Nanobody design against a RelE/ParE family toxin

The target is a type II toxin-antitoxin system toxin of the RelE/ParE family, from Acidobacteriota, or possibly one domain of it. The site is a largely helical face bordered by a strand near the N-terminus, and it mixes hydrophobic and charged side chains.

Target sequence: MAYRVKISARAERDLMEIYEHIRAEESERAKNWYFGLGETILSLHNMPGRCPTAPENRKLRQLLYGNKPNVYRLIFRITRKSSHVDVLHIRHGARSQFRISDIK

Starting nanobody (VHH): QVKLEESGGGLVQAGGSLRLSCAASGRTSSIFYMGWFRQTPGKERELVAAIFWSIGPTHYADSVKGRFTISRDNAKSTVYLQMNSLKPEDTAVYYCAARNTDPAIWYWGPGTQVTVSS

Computed backbone of the complex, before any changes:
């Protein structure tokens, strides 16, 4: 079953911040990596339930992209009734420390 | 489905300018990024420029940086390629392309010929 992929305003801001952080305009490798991130987000149209739940919230799922030390977490929600995925955050893996106090 | 219609190609002398337009129709709300590719006989289709539709980042091939500018008008579902300081090496068929989220595939226009004479 194919899912529609929706990208939240927060995830759009995350994408912009990543583009600037990796200086994609200055490196062909960084540009290719960034477009690979875009394709990875789009891969969620197919079997998004394959991805494990996020440790921060078991109603959310995560998909990893990149290579150490630059691994990013795509955090998303599946809504089966309407067959769509909401991509909510794209976070750097170095910020992977998760504490209950970080979620309110 | 998304349909792409290109315009603005043609014959121009070296050093001249052209502006390509590509209008998208159909389910345009699912477009993730749009761009332009080009192809010369005997070579693979190569990316020229792309723009992330909602967020705006642009990407250019090294061979066109500083000469070509991609832009968008989301209200008209249209992407533009302003091509300045054209060189004979820019001669190619230019294809508009849209990378869609639903379904997650590429849509292509029929292509428009750009010919730059010396």
């Amino acid at each position: 079953m194919a899912y529609r992929v929706k990208i939240s305003a927060r995830a759009e801001r995350d994408l912009m911040e990543i583009y600037e952080h990796i200086r994609a305009e200055e490196s062909e490798r960084a540009k290719n990596w960034y477009f690979g991130l875009g394709e990875t987000i789009l891969s969620l149209h197919n079997m998004p339930g394959r991805c494990p739940t996020a440790p921060e919230n078991r109603k959310l799922r995560q998909l990893l992209y990149g290579n150490k030390p630059n691994v990013y977490r795509l955090i998303f929600r599946i809504t089966r009734k309407s067959s769509h995925v909401d991509v909510l955050h794209i976070r750097h893996g170095a910020r992977s420390q998760f504490r209950i106090s970080d979620i309110k | 489905q998304v349909k792409l219609e290109e315009s603005g190609g043609g014959l121009v002398q070296a050093g001249g300018s052209l502006r390509l337009s590509c209008a998208a129709s159909g389910r345009t709300s699912s477009i993730f990024y749009m761009g332009w590719f080009r192809q010369t006989p005997g070579k693979e289709r190569e990316l020229v420029a792309a723009i992330f539709w909602s967020i705006g980042p642009t990407h250019y091939a090294d061979s066109v940086k500083g000469r070509f500018t991609i832009s968008r008008d989301n209200a008209k579902s249209t992407v533009y390629l302003q091509m300045n300081s054209l060189k004979p090496e820019d001669t190619a068929v230019y294809y508009c392309a849209a990378r869609n989220t639903d379904p997650a595939i590429w849509y292509w226009g029929p292509g428009t010929q750009v010919t730059v004479s010396s």

All structures here are predicted, and every verdict on binding is computed from them rather than measured. Numbering is sequential along each chain and follows no antibody scheme. Replacements are always in the nanobody, and each mutant is compared with the template, the best design so far.

1. Problem: What does S to K at position 54, in CDR2, do? Solution: It is expected to enhance affinity. Serine has no steady partner, whereas the long, positive lysine forms a salt bridge with target E12, the likely source of the gain. Binder T101 also picks up packing against target V5. This mutant becomes the template.

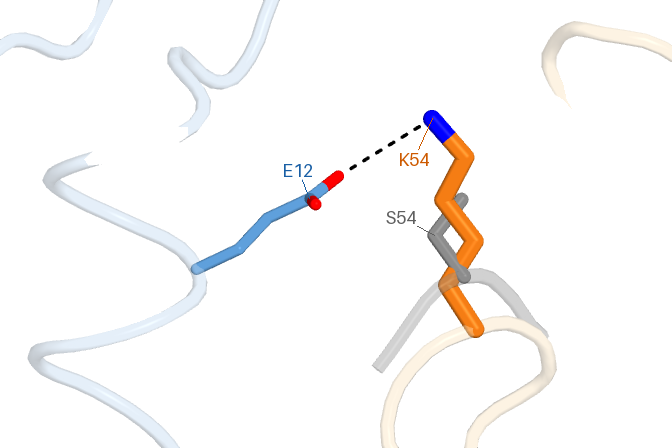
S to K at position 54 beside target E12, with the old side chain gray, the new one orange and target residues blue. Here and below, any dashes link polar atoms that lie close in one sampled model; the text goes by what most predictions agree on, which may be fewer bonds.

2. Problem: How does a mutant fare with F to L at position 32 (CDR1), plus F to Y at 52 and T to G at 58 (CDR2)? Solution: Predicted binding is far weaker, and no reliable pose emerges. In the template, F32 rests on target I7, L15, G38 and L42, F52 lies against target Y34 and F35, and T58 grazes target Y19 and K31. Leucine may underfill the hydrophobic patch, but the three effects cannot be separated.

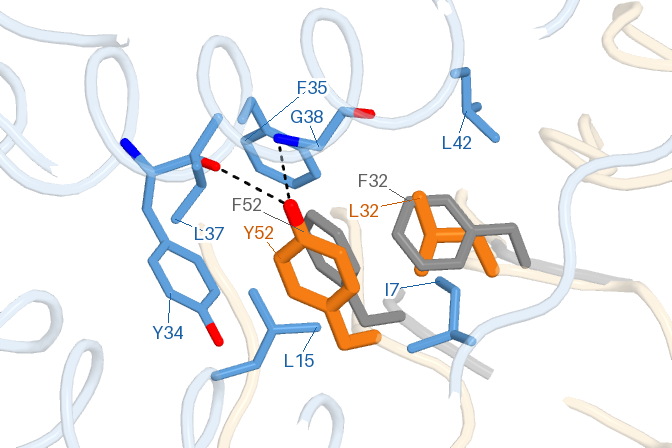
F to L at 32 and F to Y at 52, near target I7, L15, Y34, F35 and L42.

3. Problem: What follows from P to I at position 103, in CDR3? Solution: Predicted binding is about the same. Proline has no steady contact, and isoleucine only brushes target H45, which suggests a peripheral position. Small contact shifts elsewhere bring no net gain, so the template stays.

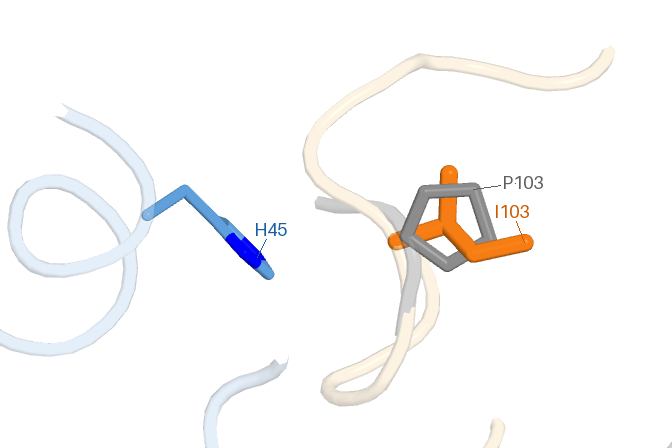
P to I at 103, beside target H45.

4. Problem: What is the effect of Y to K at position 33, in CDR1? Solution: It is predicted to diminish binding sharply. Tyrosine packs against target F35 and hydrogen-bonds to target E39. Lysine could in principle pair with that glutamate, yet the mutant cannot be placed with confidence, perhaps for want of the ring.

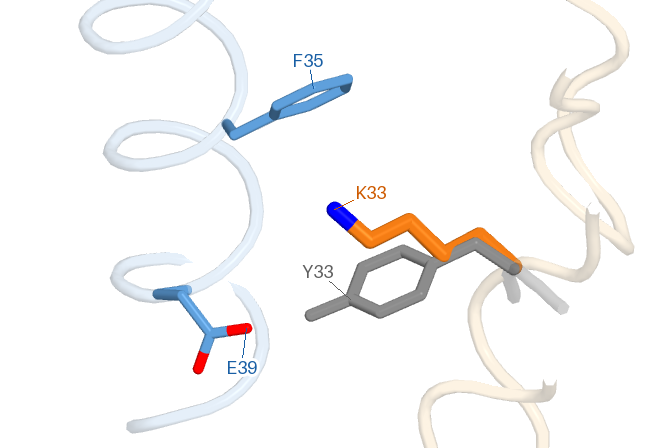
Y to K at 33, with target F35 and E39.

5. Problem: And Y to E at position 33? Solution: This mutant also underperforms heavily in silico, with no dependable pose. Glutamate may repel target E39, but since both charges fare badly, the simpler inference is that the position needs tyrosine's packing and hydrogen bonding.

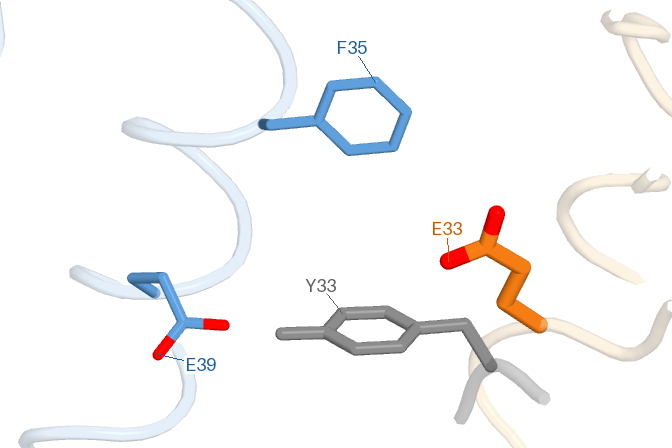
Y to E at 33, with target F35 and E39.

6. Problem: What comes of Y to F at position 33, P to D at 57 (CDR2) and D to Q at 102 (CDR3)? Solution: Together they are expected to reduce affinity greatly, and the pose is uncertain. Phenylalanine lacks the hydroxyl for target E39, and aspartate brings charge to where proline meets target M16, Y19 and Y34. Binder D102, which lies against target R4, loses its charge. No single cause is isolated.

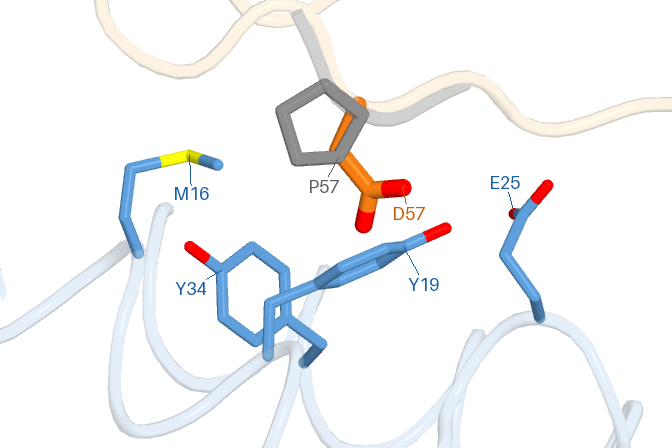
P to D at 57, laid onto the template's pose, near target M16, Y19, E25 and Y34.

7. Problem: How does I to V at position 55, in CDR2, compare? Solution: It performs about equally in silico. Isoleucine packs against target L15 and M16, while valine touches target M16 and Y19 and adds a backbone hydrogen bond to target Y34. Either branched hydrophobic residue seems to suit this surface. The template is unchanged.

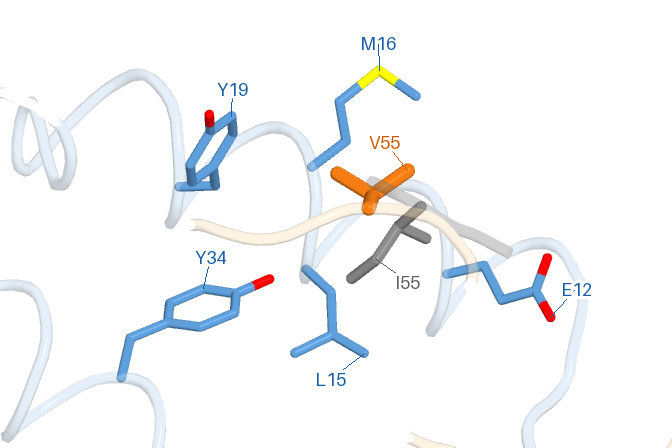
I to V at 55, among target L15, M16, Y19 and Y34.

8. Problem: What does P to R at position 57 do? Solution: Predicted binding is weaker. Arginine keeps proline's contact with target Y19 but gives up target M16 and Y34, and neighboring binder I55 loses target L15. A long, flexible side chain probably fits here less snugly than the compact ring.

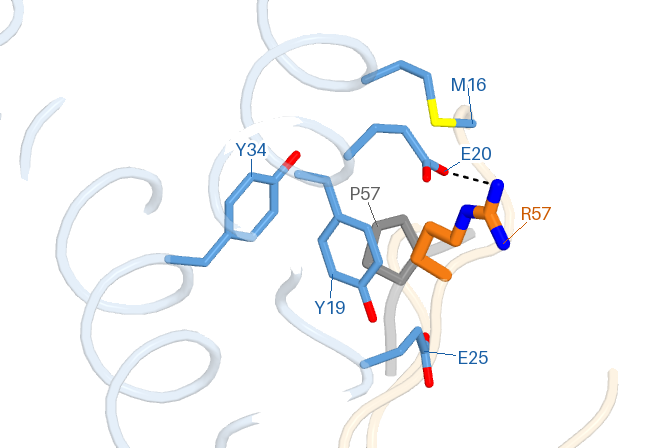
P to R at 57, near target M16, Y19, E25 and Y34.

9. Problem: What happens with F to V at position 32, Y to F at 33 and A to P at 104 (CDR3)? Solution: The mutant underperforms by a wide margin in silico and yields no trustworthy pose. Valine offers less surface to the patch around target I7 and L42, and phenylalanine cannot hydrogen-bond to target E39. Proline constrains the loop where alanine touches target H45. Any of these could contribute.

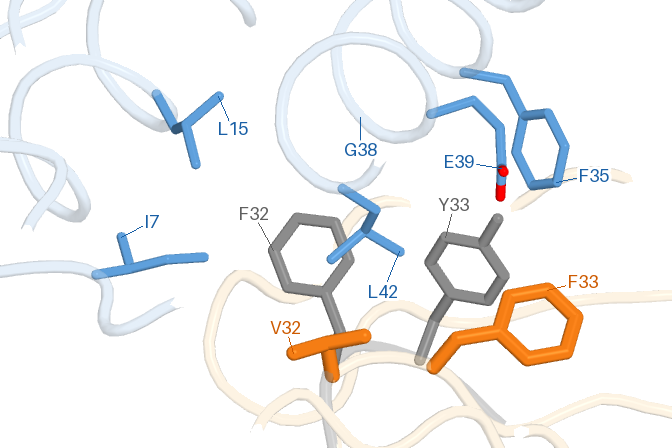
F to V at 32 and Y to F at 33, laid onto the template's pose, near target I7, F35, E39 and L42.

10. Problem: What about T to M at position 101, in CDR3? Solution: It is expected to reduce affinity. Threonine packs against target V5 and L42, and hydrogen-bonds to the V5 backbone through both its main chain and its side chain. Methionine is longer and has no hydroxyl, so it may disturb this pairing with the strand, though its own pose is uncertain.

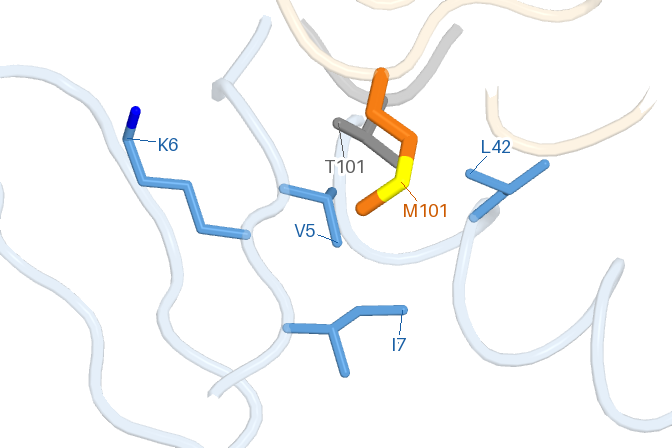
T to M at 101, beside target V5, I7 and L42.

11. Problem: How do Y to R at position 33, K to S at 54 and I to V at 55 combine? Solution: Predicted binding is much weaker, with no convincing pose. Valine alone was neutral, so suspicion falls on losing the tyrosine at target F35 and E39 and the salt bridge to target E12.

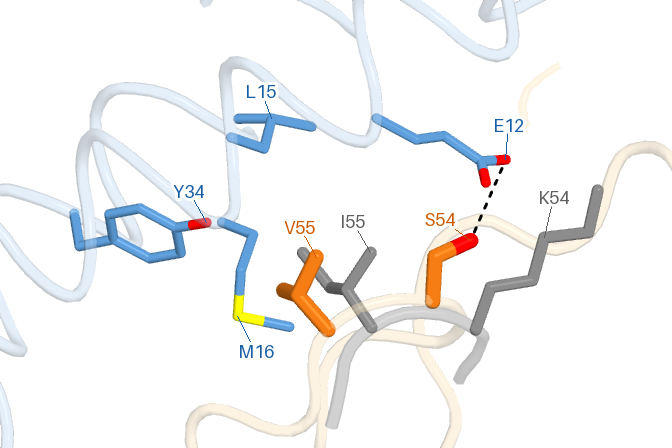
I to V at 55 and K to S at 54, near target E12, L15, M16 and Y34.

12. Problem: What results from Y to L at position 33, I to E at 55 and T to L at 101? Solution: They are predicted to diminish binding severely, and the placement is unreliable. The leucines remove hydroxyls that bond to target E39 and V5, while glutamate brings charge toward target L15 and M16. Their individual costs are unknown.

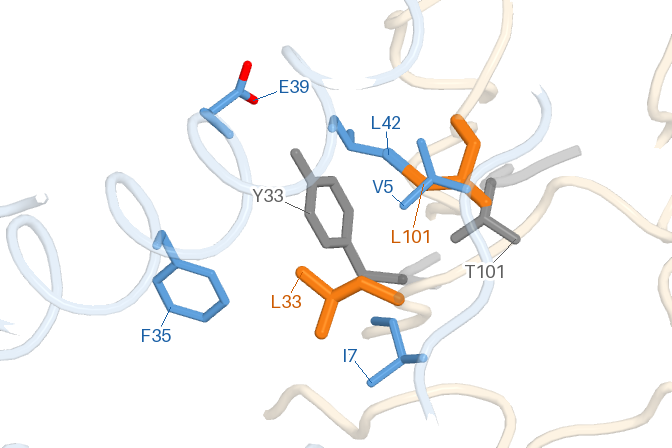
T to L at 101 and Y to L at 33, near target V5, F35, E39 and L42.

13. Problem: What of P to L at position 57, D to Y at 102 and W to R at 106 (CDR3)? Solution: In silico, this mutant underperforms badly and finds no credible pose. The replacements alter proline's fit near target Y19, add bulk beside target R4 and remove a tryptophan that only skims target E39. The contacts do not reveal which matters most.

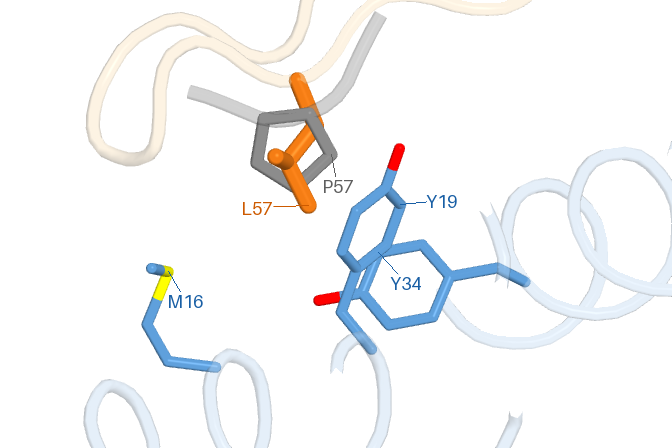
P to L at 57, with target M16, Y19 and Y34.

14. Problem: What is the result of I to V at position 55, T to I at 58 and P to I at 103? Solution: The combination is predicted to boost binding. Where threonine hardly reached the target, I58 packs against target Y34 and F35. Binder V55 meets target M16, Y19 and Y34, while I103 just brushes target H45. Binder P57 now has a backbone hydrogen bond to target Y19 and packs against target E25. The replacements at 55 and 103 were each neutral alone, which points toward I58, although it is never tested by itself. All three enter the template.

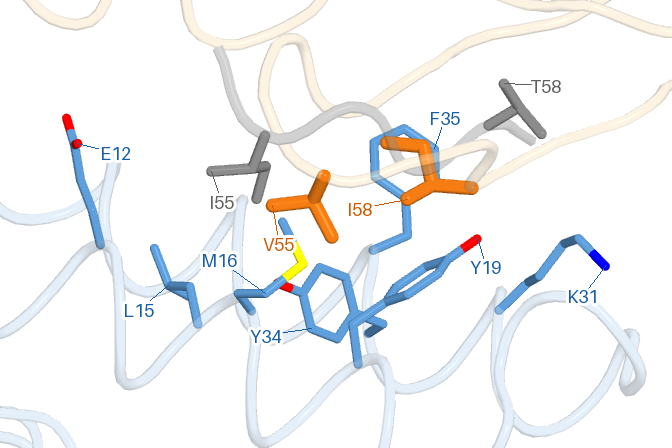
I to V at 55 and T to I at 58, near target M16, Y19, Y34 and F35.

15. Problem: How does the template respond to V to S at position 55, R to L at 99 (CDR3) and I to T at 103? Solution: Predicted binding is far weaker, and the pose is in doubt. Serine offers little to valine's hydrophobic neighbors, and leucine cannot keep arginine's salt bridge with target E39. Both are plausible causes, while position 103 had little contact to lose.

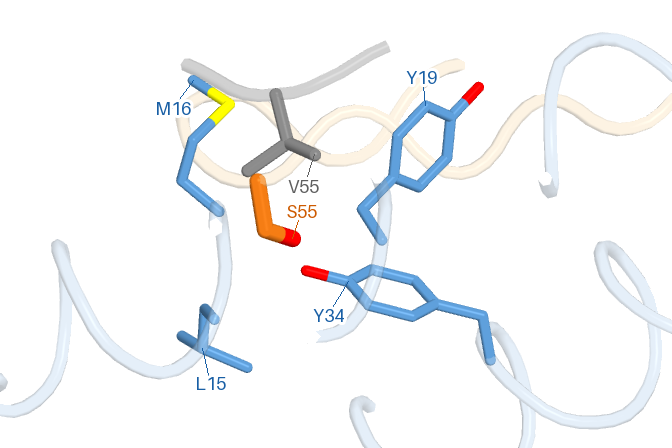
V to S at 55, laid onto the template's pose, near target M16, Y19 and Y34.

16. Problem: What does D to N at position 102 do? Solution: Expected affinity is essentially unchanged. Aspartate lightly touches target Y3, R4, V5 and H45, and asparagine packs against R4. The negative charge appears dispensable, and the template stays.

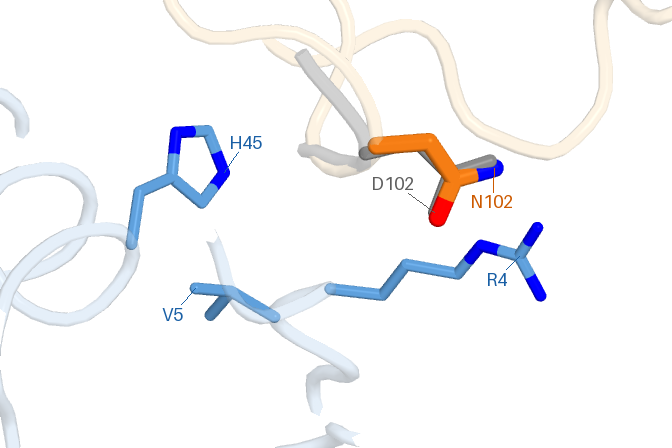
D to N at 102, beside target R4, V5 and H45.

17. Problem: What is the effect of P to F at position 57? Solution: It is expected to reduce affinity greatly. Phenylalanine packs against target Y19, K31, Y34 and F35, but proline's backbone hydrogen bond and its contact with target E25 disappear. Binder I58 also loses target Y34 and F35, so the large ring seems to gain its contacts at a neighbor's expense.

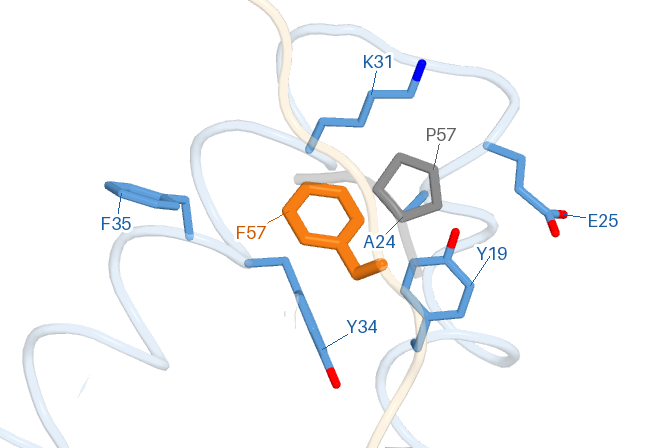
P to F at 57, among target Y19, E25, K31, Y34 and F35.

18. Problem: What follows from K to S at position 54, P to G at 57 and T to S at 101? Solution: Predicted binding is much weaker, without a reliable pose. The mutant gives up the charge that pairs with target E12, proline's rigidity near target Y19 and threonine's methyl group near target V5. Their shares of the loss are unresolved.

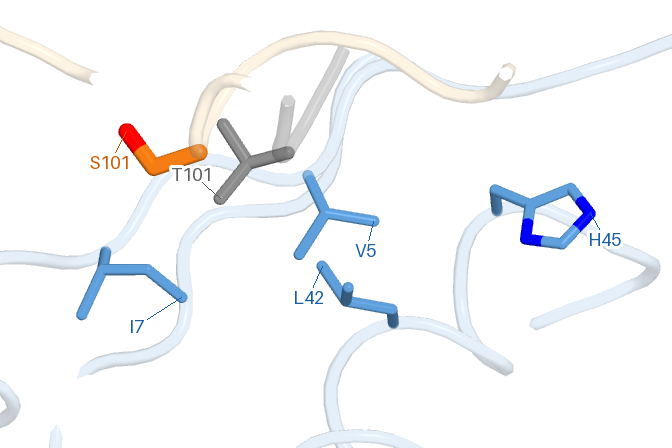
T to S at 101, near target V5, I7, L42 and H45.

19. Problem: What does F to R at position 52 do? Solution: The mutant outperforms the template in silico. Phenylalanine packs against target L15 and Y34. Arginine keeps the Y34 contact and joins binder K54 in forming a salt bridge with target E12. This apparently outweighs the loss of L15 and of binder F32's contact with target I41, and the replacement is kept.

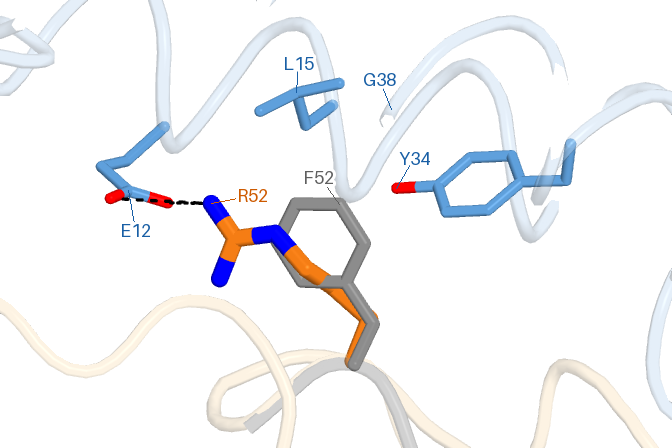
F to R at 52, near target E12, L15 and Y34.

The best design overall is mutant 19, which carries F to R at position 52, S to K at 54, I to V at 55, T to I at 58 and P to I at 103. Its predicted binding is far stronger than the starting design's, though the modelled interface is only moderately confident.

Final sequence: QVKLEESGGGLVQAGGSLRLSCAASGRTSSIFYMGWFRQTPGKERELVAAIRWKVGPIHYADSVKGRFTISRDNAKSTVYLQMNSLKPEDTAVYYCAARNTDIAIWYWGPGTQVTVSS

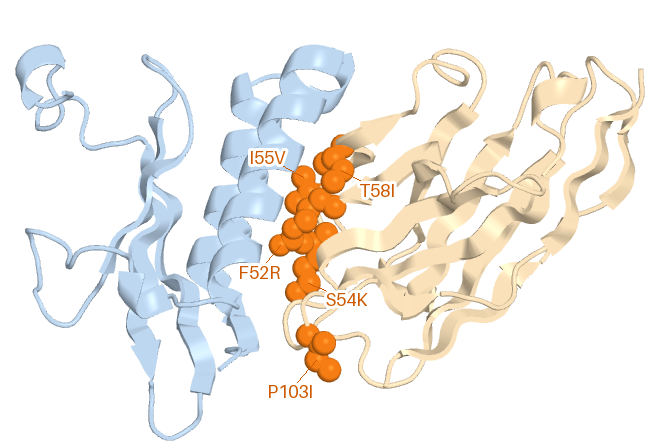
The final complex, with the target pale blue, the nanobody pale orange and side chains that differ from the start as orange spheres.

For this target, the predictions favor positive side chains at binder positions 52 and 54, facing target E12. They favor branched hydrophobic residues at 55 and 58, covering target M16, Y19, Y34 and F35, with a compact proline between them at 57. They also favor keeping Y33 against target F35 and E39, and T101 paired with target V5. Binder F32, on the hydrophobic patch, and R99, bridging to target E39, look worth keeping too, although they were changed only in combinations. Positions 102 and 103 tolerate the single replacements tried. The changes to avoid, on these predictions, are charge at 33, bulky side chains at 57 and a long side chain without a hydroxyl at 101.